Biochemist: The target is the MSP domain of mouse Motile sperm domain-containing protein 1.

Target sequence: PVFVFPTELIFYADDQSTHKQVLTLYNPYEFALKFKVLCTTPNKYVVVDAAGAVKPQCCVDIVIRHRDVRSCHYGVIDKFRLQVSEQSQRKALGRKEVIATLLPSAKEQQKEEEEKRIKEHLTESVFF

Starting minibinder sequence: QDNLFEFMTPQERREFERLFEEAVRLRDAGESEYLADYLEALQDVIIEKALKRRAEARARAAQ

This is the structural model for those sequences.
């Protein structure tokens, strides 16, 4: 299995603090792992480092920075794939996908979630 | 690179190792994929708690 966290990244166009996010890959084995990061839309992101090794029992941080925050990308689901192999034997151990989405507004998203929560509460009350 | 066991309690480390070994055994034997997925979800909980503690320690050190 591949232990990478988180498995979903949400970037908000109006929140600069979300434009750089970190994936953490954990190696639970007693041997070193190699990893490679692939992306369906490599022109939208900078990945540092997109390949490397992880020592036994250690974790590594992979930085993903969104570099193309334009409205034509809103709501589009992009995918990263982390491929992991045993370093010394080049034996593939697995892969894990992380989805990434650019949304226009963190403030508007919070408002919509609050309205949904209120609406669901009212609906429950009606059925009793 | 940080050793993640440093951010687990002794109980969490033992439980993670037990879960990891059993999930690997189930998959190697071609046994229940559902059970192996369930055990991996429990492992994820332990890892996420450890990663949260790591993030907190790093924030404190950056002051």
């Amino acid at each position: 299995p591949v232990f990478v966290f988180p498995t979903e990244l949400i970037f908000y166009a109006d929140d600069q603090s979300t434009h750089k996010q970190v994936l953490t890959l954990y190696n639970p084995y007693e041997f070193a792992l190699k990893f490679k990061v692939l992306c369906t839309t490599p022109n939208k992101y900078v990945v540092v480092d997109a390949a490397g090794a992880v020592k036994p029992q250690c974790c590594v941080d992979i930085v993903i920075r969104h570099r193309d925050v334009r409205s034509c990308h809103y709501g589009v689901i992009d995918k990263f794939r982390l491929q992991v192999s045993e370093q010394s034997q080049r034996k593939a151990l697995g892969r894990k996908e992380v989805i990434a989405t650019l949304l226009p507004s963190a403030k508007e998203q919070q408002k919509e979630e609050e309205e949904k929560r209120i609406k669901e509460h009212l609906t429950e009350s009606v059925f009793f | 690179q940080d050793n993640l066991f440093e951010f687990m309690t002794p109980q969490e480390r033992r439980e993670f190792e037990r879960l990891f070994e059993e999930a690997v055994r189930l998959r190697d034997a071609g046994e229940s994929e559902y059970l192996a997925d369930y055990l991996e979800a429990l492992q994820d909980v332990i890892i996420e708690k450890a990663l949260k503690r790591r993030a907190e320690a790093r924030a404190r050190a950056a002051q």

Every structure and binding effect discussed here is a computed prediction rather than a measurement.

Is the binder double mutation F16->M/L51->S likely to hurt the interaction?

Structural biologist: Yes, it is predicted to hurt badly. In the starting design, binder F16 in helix 1 rests against target Y26 and P28, while binder L51 in helix 2 meets target F5 and T24. The mutant has no reliable modeled placement on the target. Shrinking two hydrophobic side chains may remove too much buried surface, though their effects can't be separated. The starting design remains the current lead.

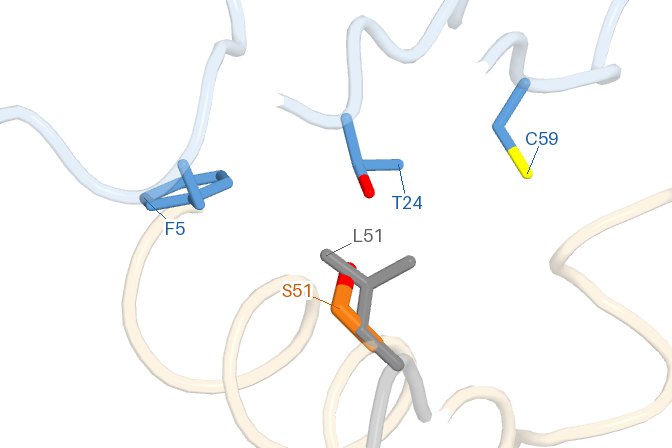
Binder L51->S near target F5, T24 and C59, with the old side chain gray, the new one orange and target residues blue. Dashes in these pictures mark polar contacts in a single prediction; a bond that most other predictions lack is treated as absent in the text.

Biochemist: Is binding lower or higher after E48->Y?

Structural biologist: Neither; predicted binding is essentially the same. Binder E48 in helix 2 touches target F5, whereas the tyrosine finds no consistent partner. Offering an aromatic ring near another doesn't guarantee that they meet. The glutamate stays.

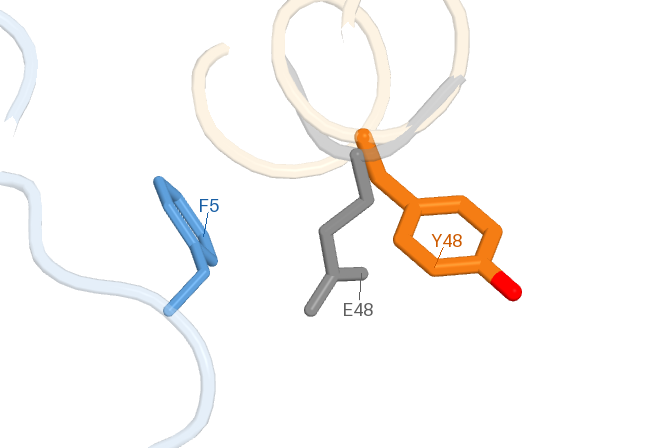
Binder E48->Y with target F5.

Biochemist: Would dropping Q43->M from the panel mean missing a better binder?

Structural biologist: Yes, keep it; it is predicted to bind slightly better. Both side chains reach from helix 2 to target F3. Methionine replaces a polar amide with a flexible, nonpolar group, which probably suits that ring better, although binder F20 loses its contact with the same ring in this model. This design becomes the current lead.

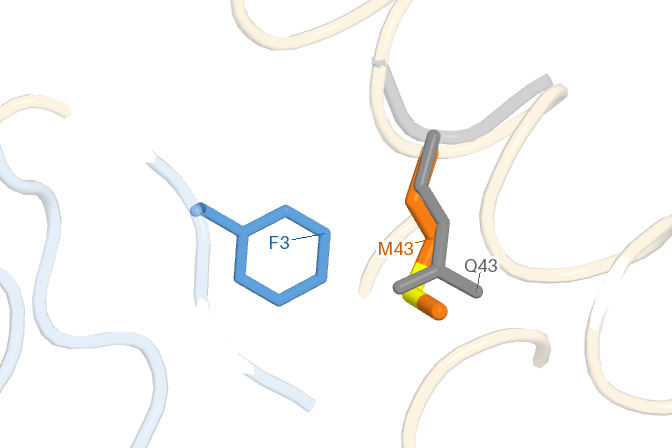
Binder Q43->M with target F3.

Biochemist: What's the likely effect of E33->P/I47->V?

Structural biologist: A predicted gain in binding. Both positions are in helix 2. Binder residue 33 has no stable target contact before or after, and valine at 47 meets target F3, F5 and Y26 just as isoleucine does. Binder L4 now reaches target C59, which binder R54 leaves, and binder F16 reaches target F3. A subtle change in seating could be responsible, but neither mutation can take the credit alone. Both enter the current lead.

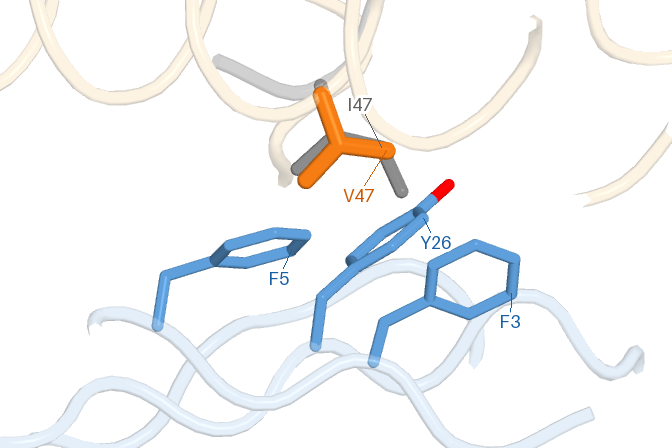
Binder I47->V with target F3, F5 and Y26.

Biochemist: Is Q1->E/R58->N likely to weaken the interaction?

Structural biologist: Yes, weaker binding is expected, so neither is kept. Binder Q1, in the N-terminal loop, hydrogen-bonds to the backbone of target A53 and K55. Glutamate still lies against that region but retains only the bond to K55. In helix 2, asparagine gives up binder R58's salt bridge to target D61. Either lost polar interaction could explain the decline.

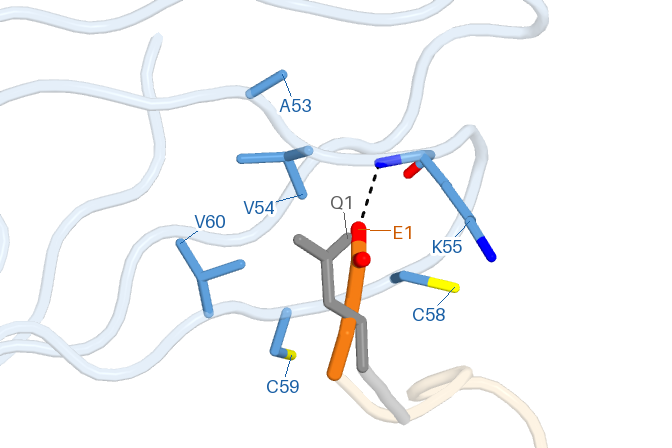
Binder Q1->E with target A53, V54, K55, C58, C59 and V60.

Biochemist: Does binding go down or up with F16->H/D44->N?

Structural biologist: Neither, in the prediction. Binder F16 contacts target F3, Y26 and P28; histidine keeps only Y26 but adds a hydrogen bond to it. In helix 2, binder D44 touches target F5, and asparagine reaches target F3 as well. The gains and losses may cancel, and the current lead stands.

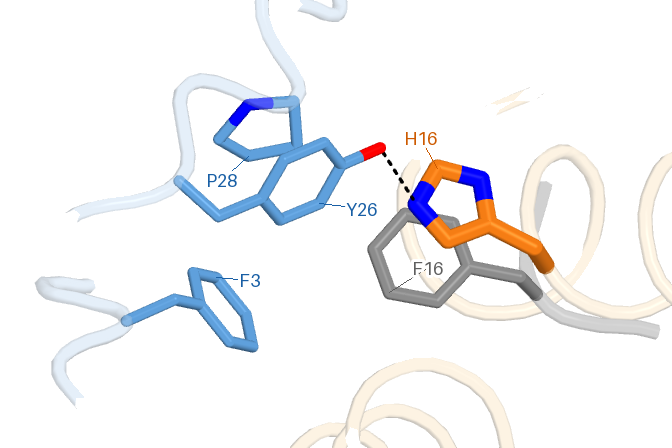
Binder F16->H with target F3, Y26 and P28.

Biochemist: If I leave out the binder's F5->Y, do I miss an improvement?

Structural biologist: No, it is expected to bind about the same. This loop residue lies against target Q57 either way, and tyrosine adds a hydrogen bond to it. Such a bond may merely replace one with water, bringing little net benefit. The mutation isn't carried forward.

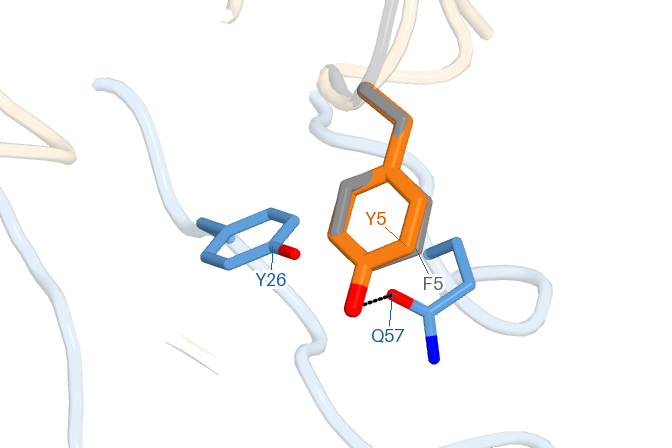
Binder F5->Y with target Y26 and Q57.

Biochemist: What should I expect from N3->T/F20->E?

Structural biologist: A large loss in predicted binding. Binder F20 in helix 1 covers target P1, F3, P28 and Y29 in the current lead, while glutamate only grazes P28. In the loop, binder N3 rests on target Q57, which threonine hardly reaches, and binder L4 loses its backbone hydrogen bond to that residue. A charge is probably a poor match for a patch of prolines and aromatic rings, but the loosened loop may matter too. Neither mutation stays.

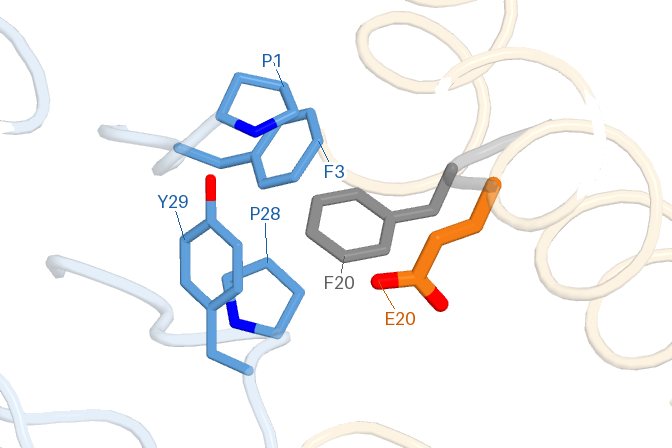
Binder F20->E with target P1, F3, P28 and Y29.

Biochemist: Would M8->F/E40->Y hurt the interaction?

Structural biologist: Yes, slightly, according to the prediction. Binder M8 in the loop only brushes target Y26, and phenylalanine makes fuller contact. Binder residue 40 in helix 2 touches target P1 as either glutamate or tyrosine. Elsewhere, binder Q1, N3 and L4 lose contacts with target C58, Q57 and C59, respectively, which may outweigh the new packing. The current lead is unchanged.

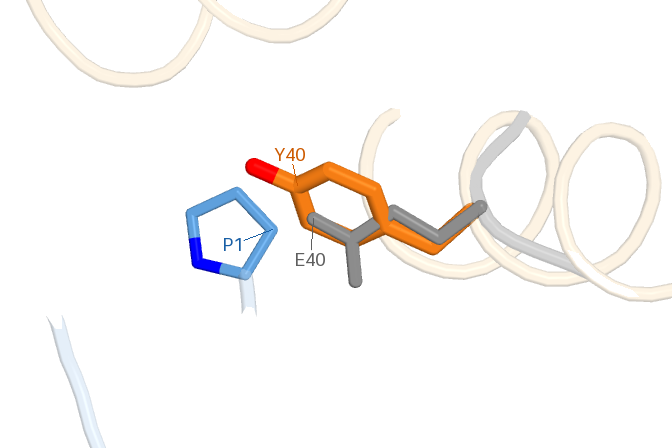
Binder E40->Y with target P1.

Biochemist: Is binding lower or higher after F20->V/E40->Y?

Structural biologist: Much lower, as modeled, so the pair is set aside. Binder Y40 again keeps the contact with target P1, but valine at 20 holds only target Y29, giving up P1, F3 and P28. Since the previous design also has Y40 and suffers only slightly, suspicion falls on the valine. It is hydrophobic but probably too short to span this patch.

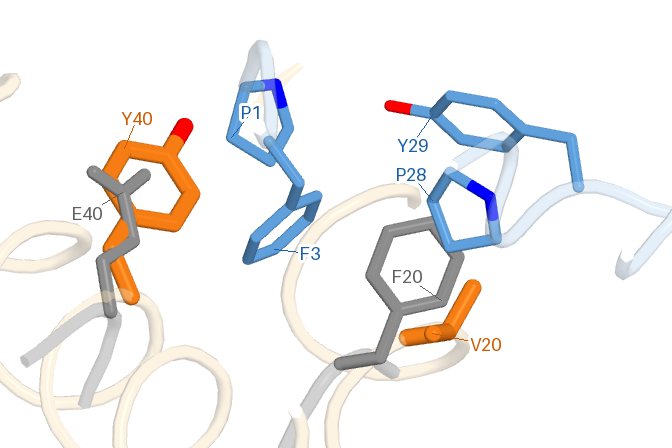
Binder F20->V/E40->Y with target P1, F3, P28 and Y29.

Biochemist: Would cutting D44->W/R58->H from the panel cost me a better binder?

Structural biologist: No, drop it; predicted binding declines. Tryptophan at binder position 44 adds target F3 to the existing contact with target F5. Histidine at 58, shorter than arginine and usually uncharged, scarcely reaches target D61. The missing salt bridge is a plausible cause, although the bulky tryptophan may have its own cost.

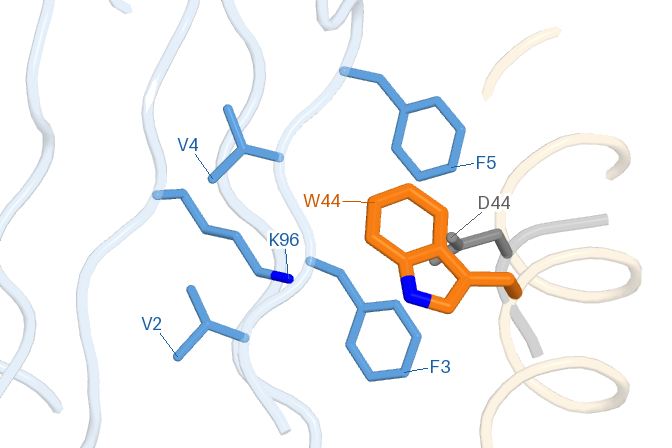
Binder D44->W with target V2, F3, V4, F5 and K96.

Biochemist: What's the likely effect of D2->M/M8->W?

Structural biologist: No real change in computed binding. Binder loop residue 2 keeps its hydrogen bond to target C59, which joins the two backbones and so doesn't directly use the side chain. Tryptophan at 8 meets target Y26 more fully than methionine does, but binder L4 loses its backbone bond to target Q57, perhaps offsetting that. Neither mutation is adopted.

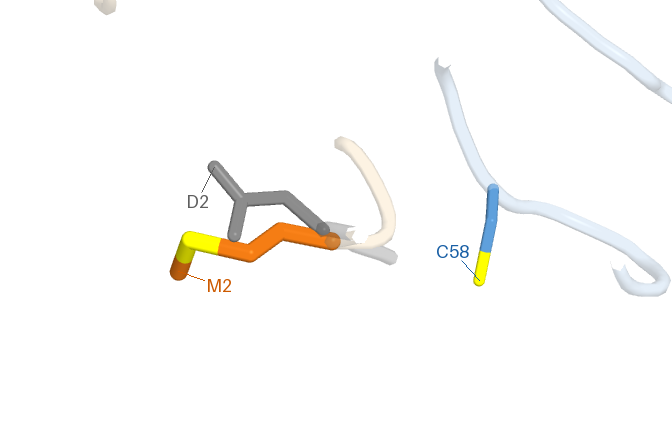
Binder D2->M with target C58.

Biochemist: Is Q1->D/R58->E likely to harm binding?

Structural biologist: Yes, the predicted loss is large, and the current lead stays. Aspartate at binder position 1 touches only target C58, without glutamine's hydrogen bonds, and binder D2 loses its backbone bond to target C59. Glutamate at 58 makes no lasting contact and replaces the positive partner of target D61 with a like charge. Both ends of the binder lose interactions, so both may contribute.

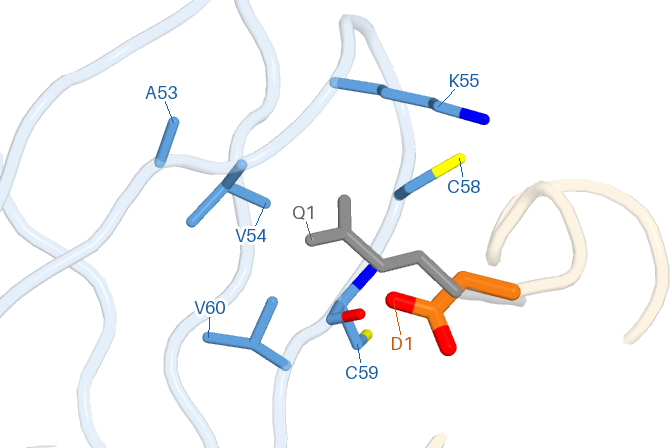
Binder Q1->D with target A53, V54, K55, C58, C59 and V60.

Biochemist: Does V47->M/E48->L lower or raise binding?

Structural biologist: It lowers predicted binding sharply. Yet binder M47 still meets target F3, F5 and Y26, and binder L48 still meets target F5, so the contacts don't explain the drop. A long methionine might fit among those rings less well than a compact, branched residue, but that is conjecture with two mutations present. Neither is retained.

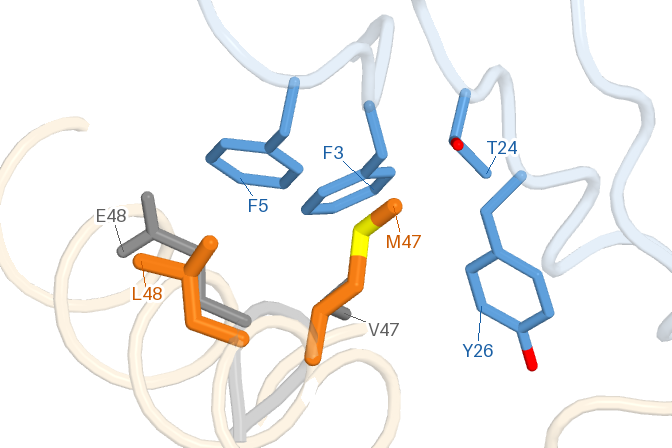
Binder V47->M/E48->L with target F3, F5, T24 and Y26.

Biochemist: Would I miss a better binder by skipping N3->F/V47->I?

Structural biologist: No, modeled binding is about the same, so the current lead holds. Phenylalanine at binder position 3 touches target C58 as well as Q57, while binder L4 loses its backbone bond to the latter. Isoleucine at 47 meets the same target rings as valine, suggesting that either fits there.

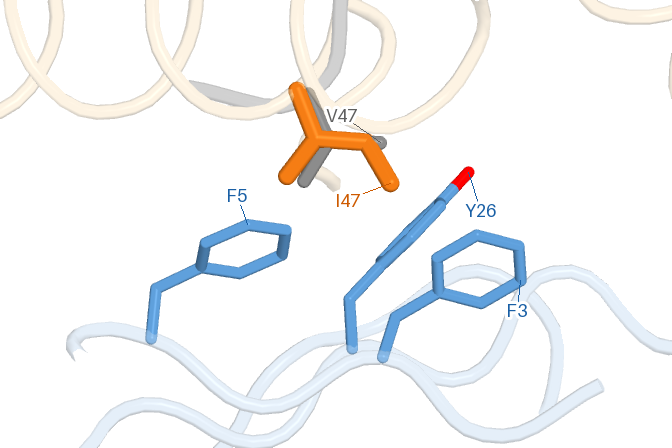
Binder V47->I with target F3, F5 and Y26.

Biochemist: What is Q1->M likely to do?

Structural biologist: It is predicted to weaken binding. Methionine keeps the contact with target C58 but loses V54 and the hydrogen bonds to the target backbone at A53 and K55. This mutation isolates binder position 1 and suggests that the amide matters: glutamine can both donate and accept hydrogen bonds, which methionine and the charged carboxylates of glutamate and aspartate cannot match. Glutamine stays.

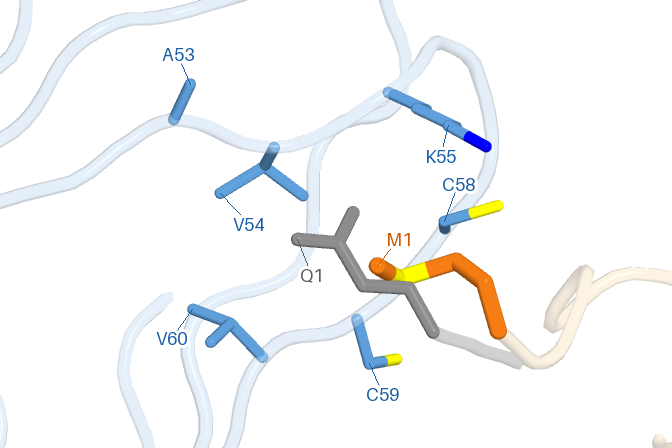
Binder Q1->M with target A53, V54, K55, C58, C59 and V60.

Biochemist: Is D2->R likely to hurt the interaction?

Structural biologist: Yes, computed binding falls, so the aspartate stays. Arginine loses the backbone bond to target C59 and only skims target Q57, C58 and C59. Binder Q1 also shifts, bonding to the backbone of target C59 instead of A53 and K55. Methionine at position 2 preserves the backbone pairing, so aspartate seems replaceable, but arginine appears to displace the loop.

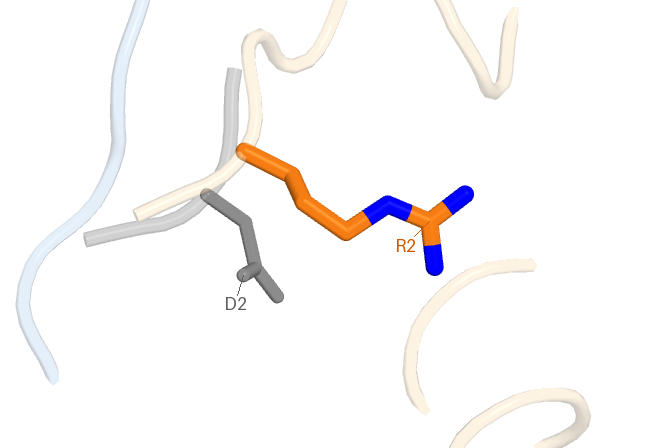
Binder D2->R, with no target residue close enough to be drawn.

Biochemist: Is binding lower or higher with V47->I/A59->L?

Structural biologist: Neither; the prediction is essentially unchanged, and so is the current lead. Isoleucine again contacts target F3, F5 and Y26, and binder residue 59 in helix 2 has no regular target partner as alanine or leucine. Binder F16 loses target F3 without apparent cost. Restoring isoleucine is neutral in both pairings, which cautions against crediting valine alone for the gain from E33->P/I47->V.

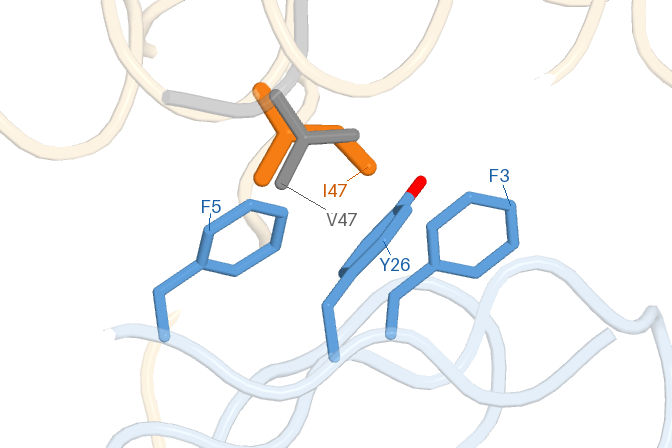
Binder V47->I with target F3, F5 and Y26.

Biochemist: Would dropping N3->R/F5->P mean missing a better binder?

Structural biologist: Yes, keep it; it is predicted to bind better. Arginine at binder position 3 retains the contact with target Q57 and adds a hydrogen bond to the backbone of target P56. Proline at binder position 5 also keeps target Q57 and gains target Y26. Because proline restricts the backbone, it may help hold the loop in its bound shape, though either mutation could supply the gain. Both join the current lead.

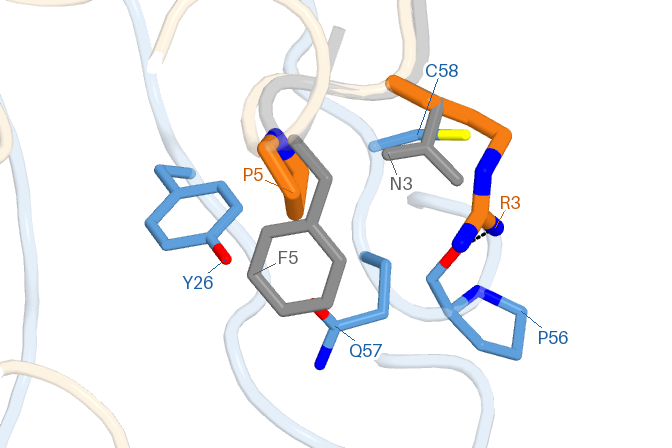
Binder N3->R/F5->P with target Y26, P56, Q57 and C58.

Biochemist: Which design comes out best overall?

Structural biologist: The one carrying N3->R/F5->P/E33->P/Q43->M/I47->V. It is predicted to bind far better than the starting design, and its interface is modeled with confidence.

Final sequence: QDRLPEFMTPQERREFERLFEEAVRLRDAGESPYLADYLEALMDVIVEKALKRRAEARARAAQ

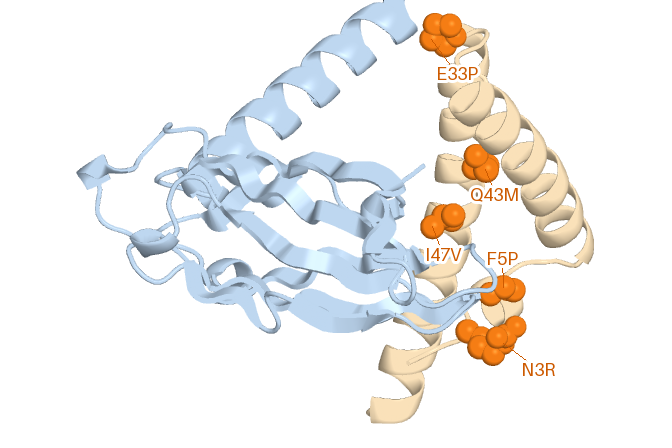
The whole final complex, with the target pale blue, the binder pale orange and side chains that differ from the start as orange spheres.

Biochemist: What does this target want from a binder?

Structural biologist: The predictions favor a largely nonpolar helical face over the target's aromatic rings and prolines. Binder F20 spans target P1, F3, P28 and Y29 and appears to need a large hydrophobic side chain. Binder position 47 suits valine or isoleucine against target F3, F5 and Y26, and methionine is slightly preferred to glutamine at 43. Binder F16 and L51 complete that face, although histidine at 16 is tolerated alongside asparagine at 44.

They also favor polar anchors on either side. In the binder's loop, Q1 bonds to the backbone of target A53 and K55, while residues 2 and 4 pair backbone to backbone with the target strand at C59 and Q57. Binder R3 and P5 are preferred as a pair. On helix 2, binder R54 and R58 supply long, positive side chains for target D61, and every design that replaces R58 fares worse, though always with a second mutation.

The predictions argue against methionine at binder position 1 and arginine at 2. With the caution that paired mutations require, they also disfavor acidic residues at 1, 20 or 58, a small residue at 20, and the combinations F16->M/L51->S and V47->M/E48->L. Designs that add aromatic bulk at binder positions 3, 8, 40, 44 or 48 show no predicted benefit, so the favored binder covers the nonpolar patch while keeping its loop hydrogen bonds and salt bridges intact.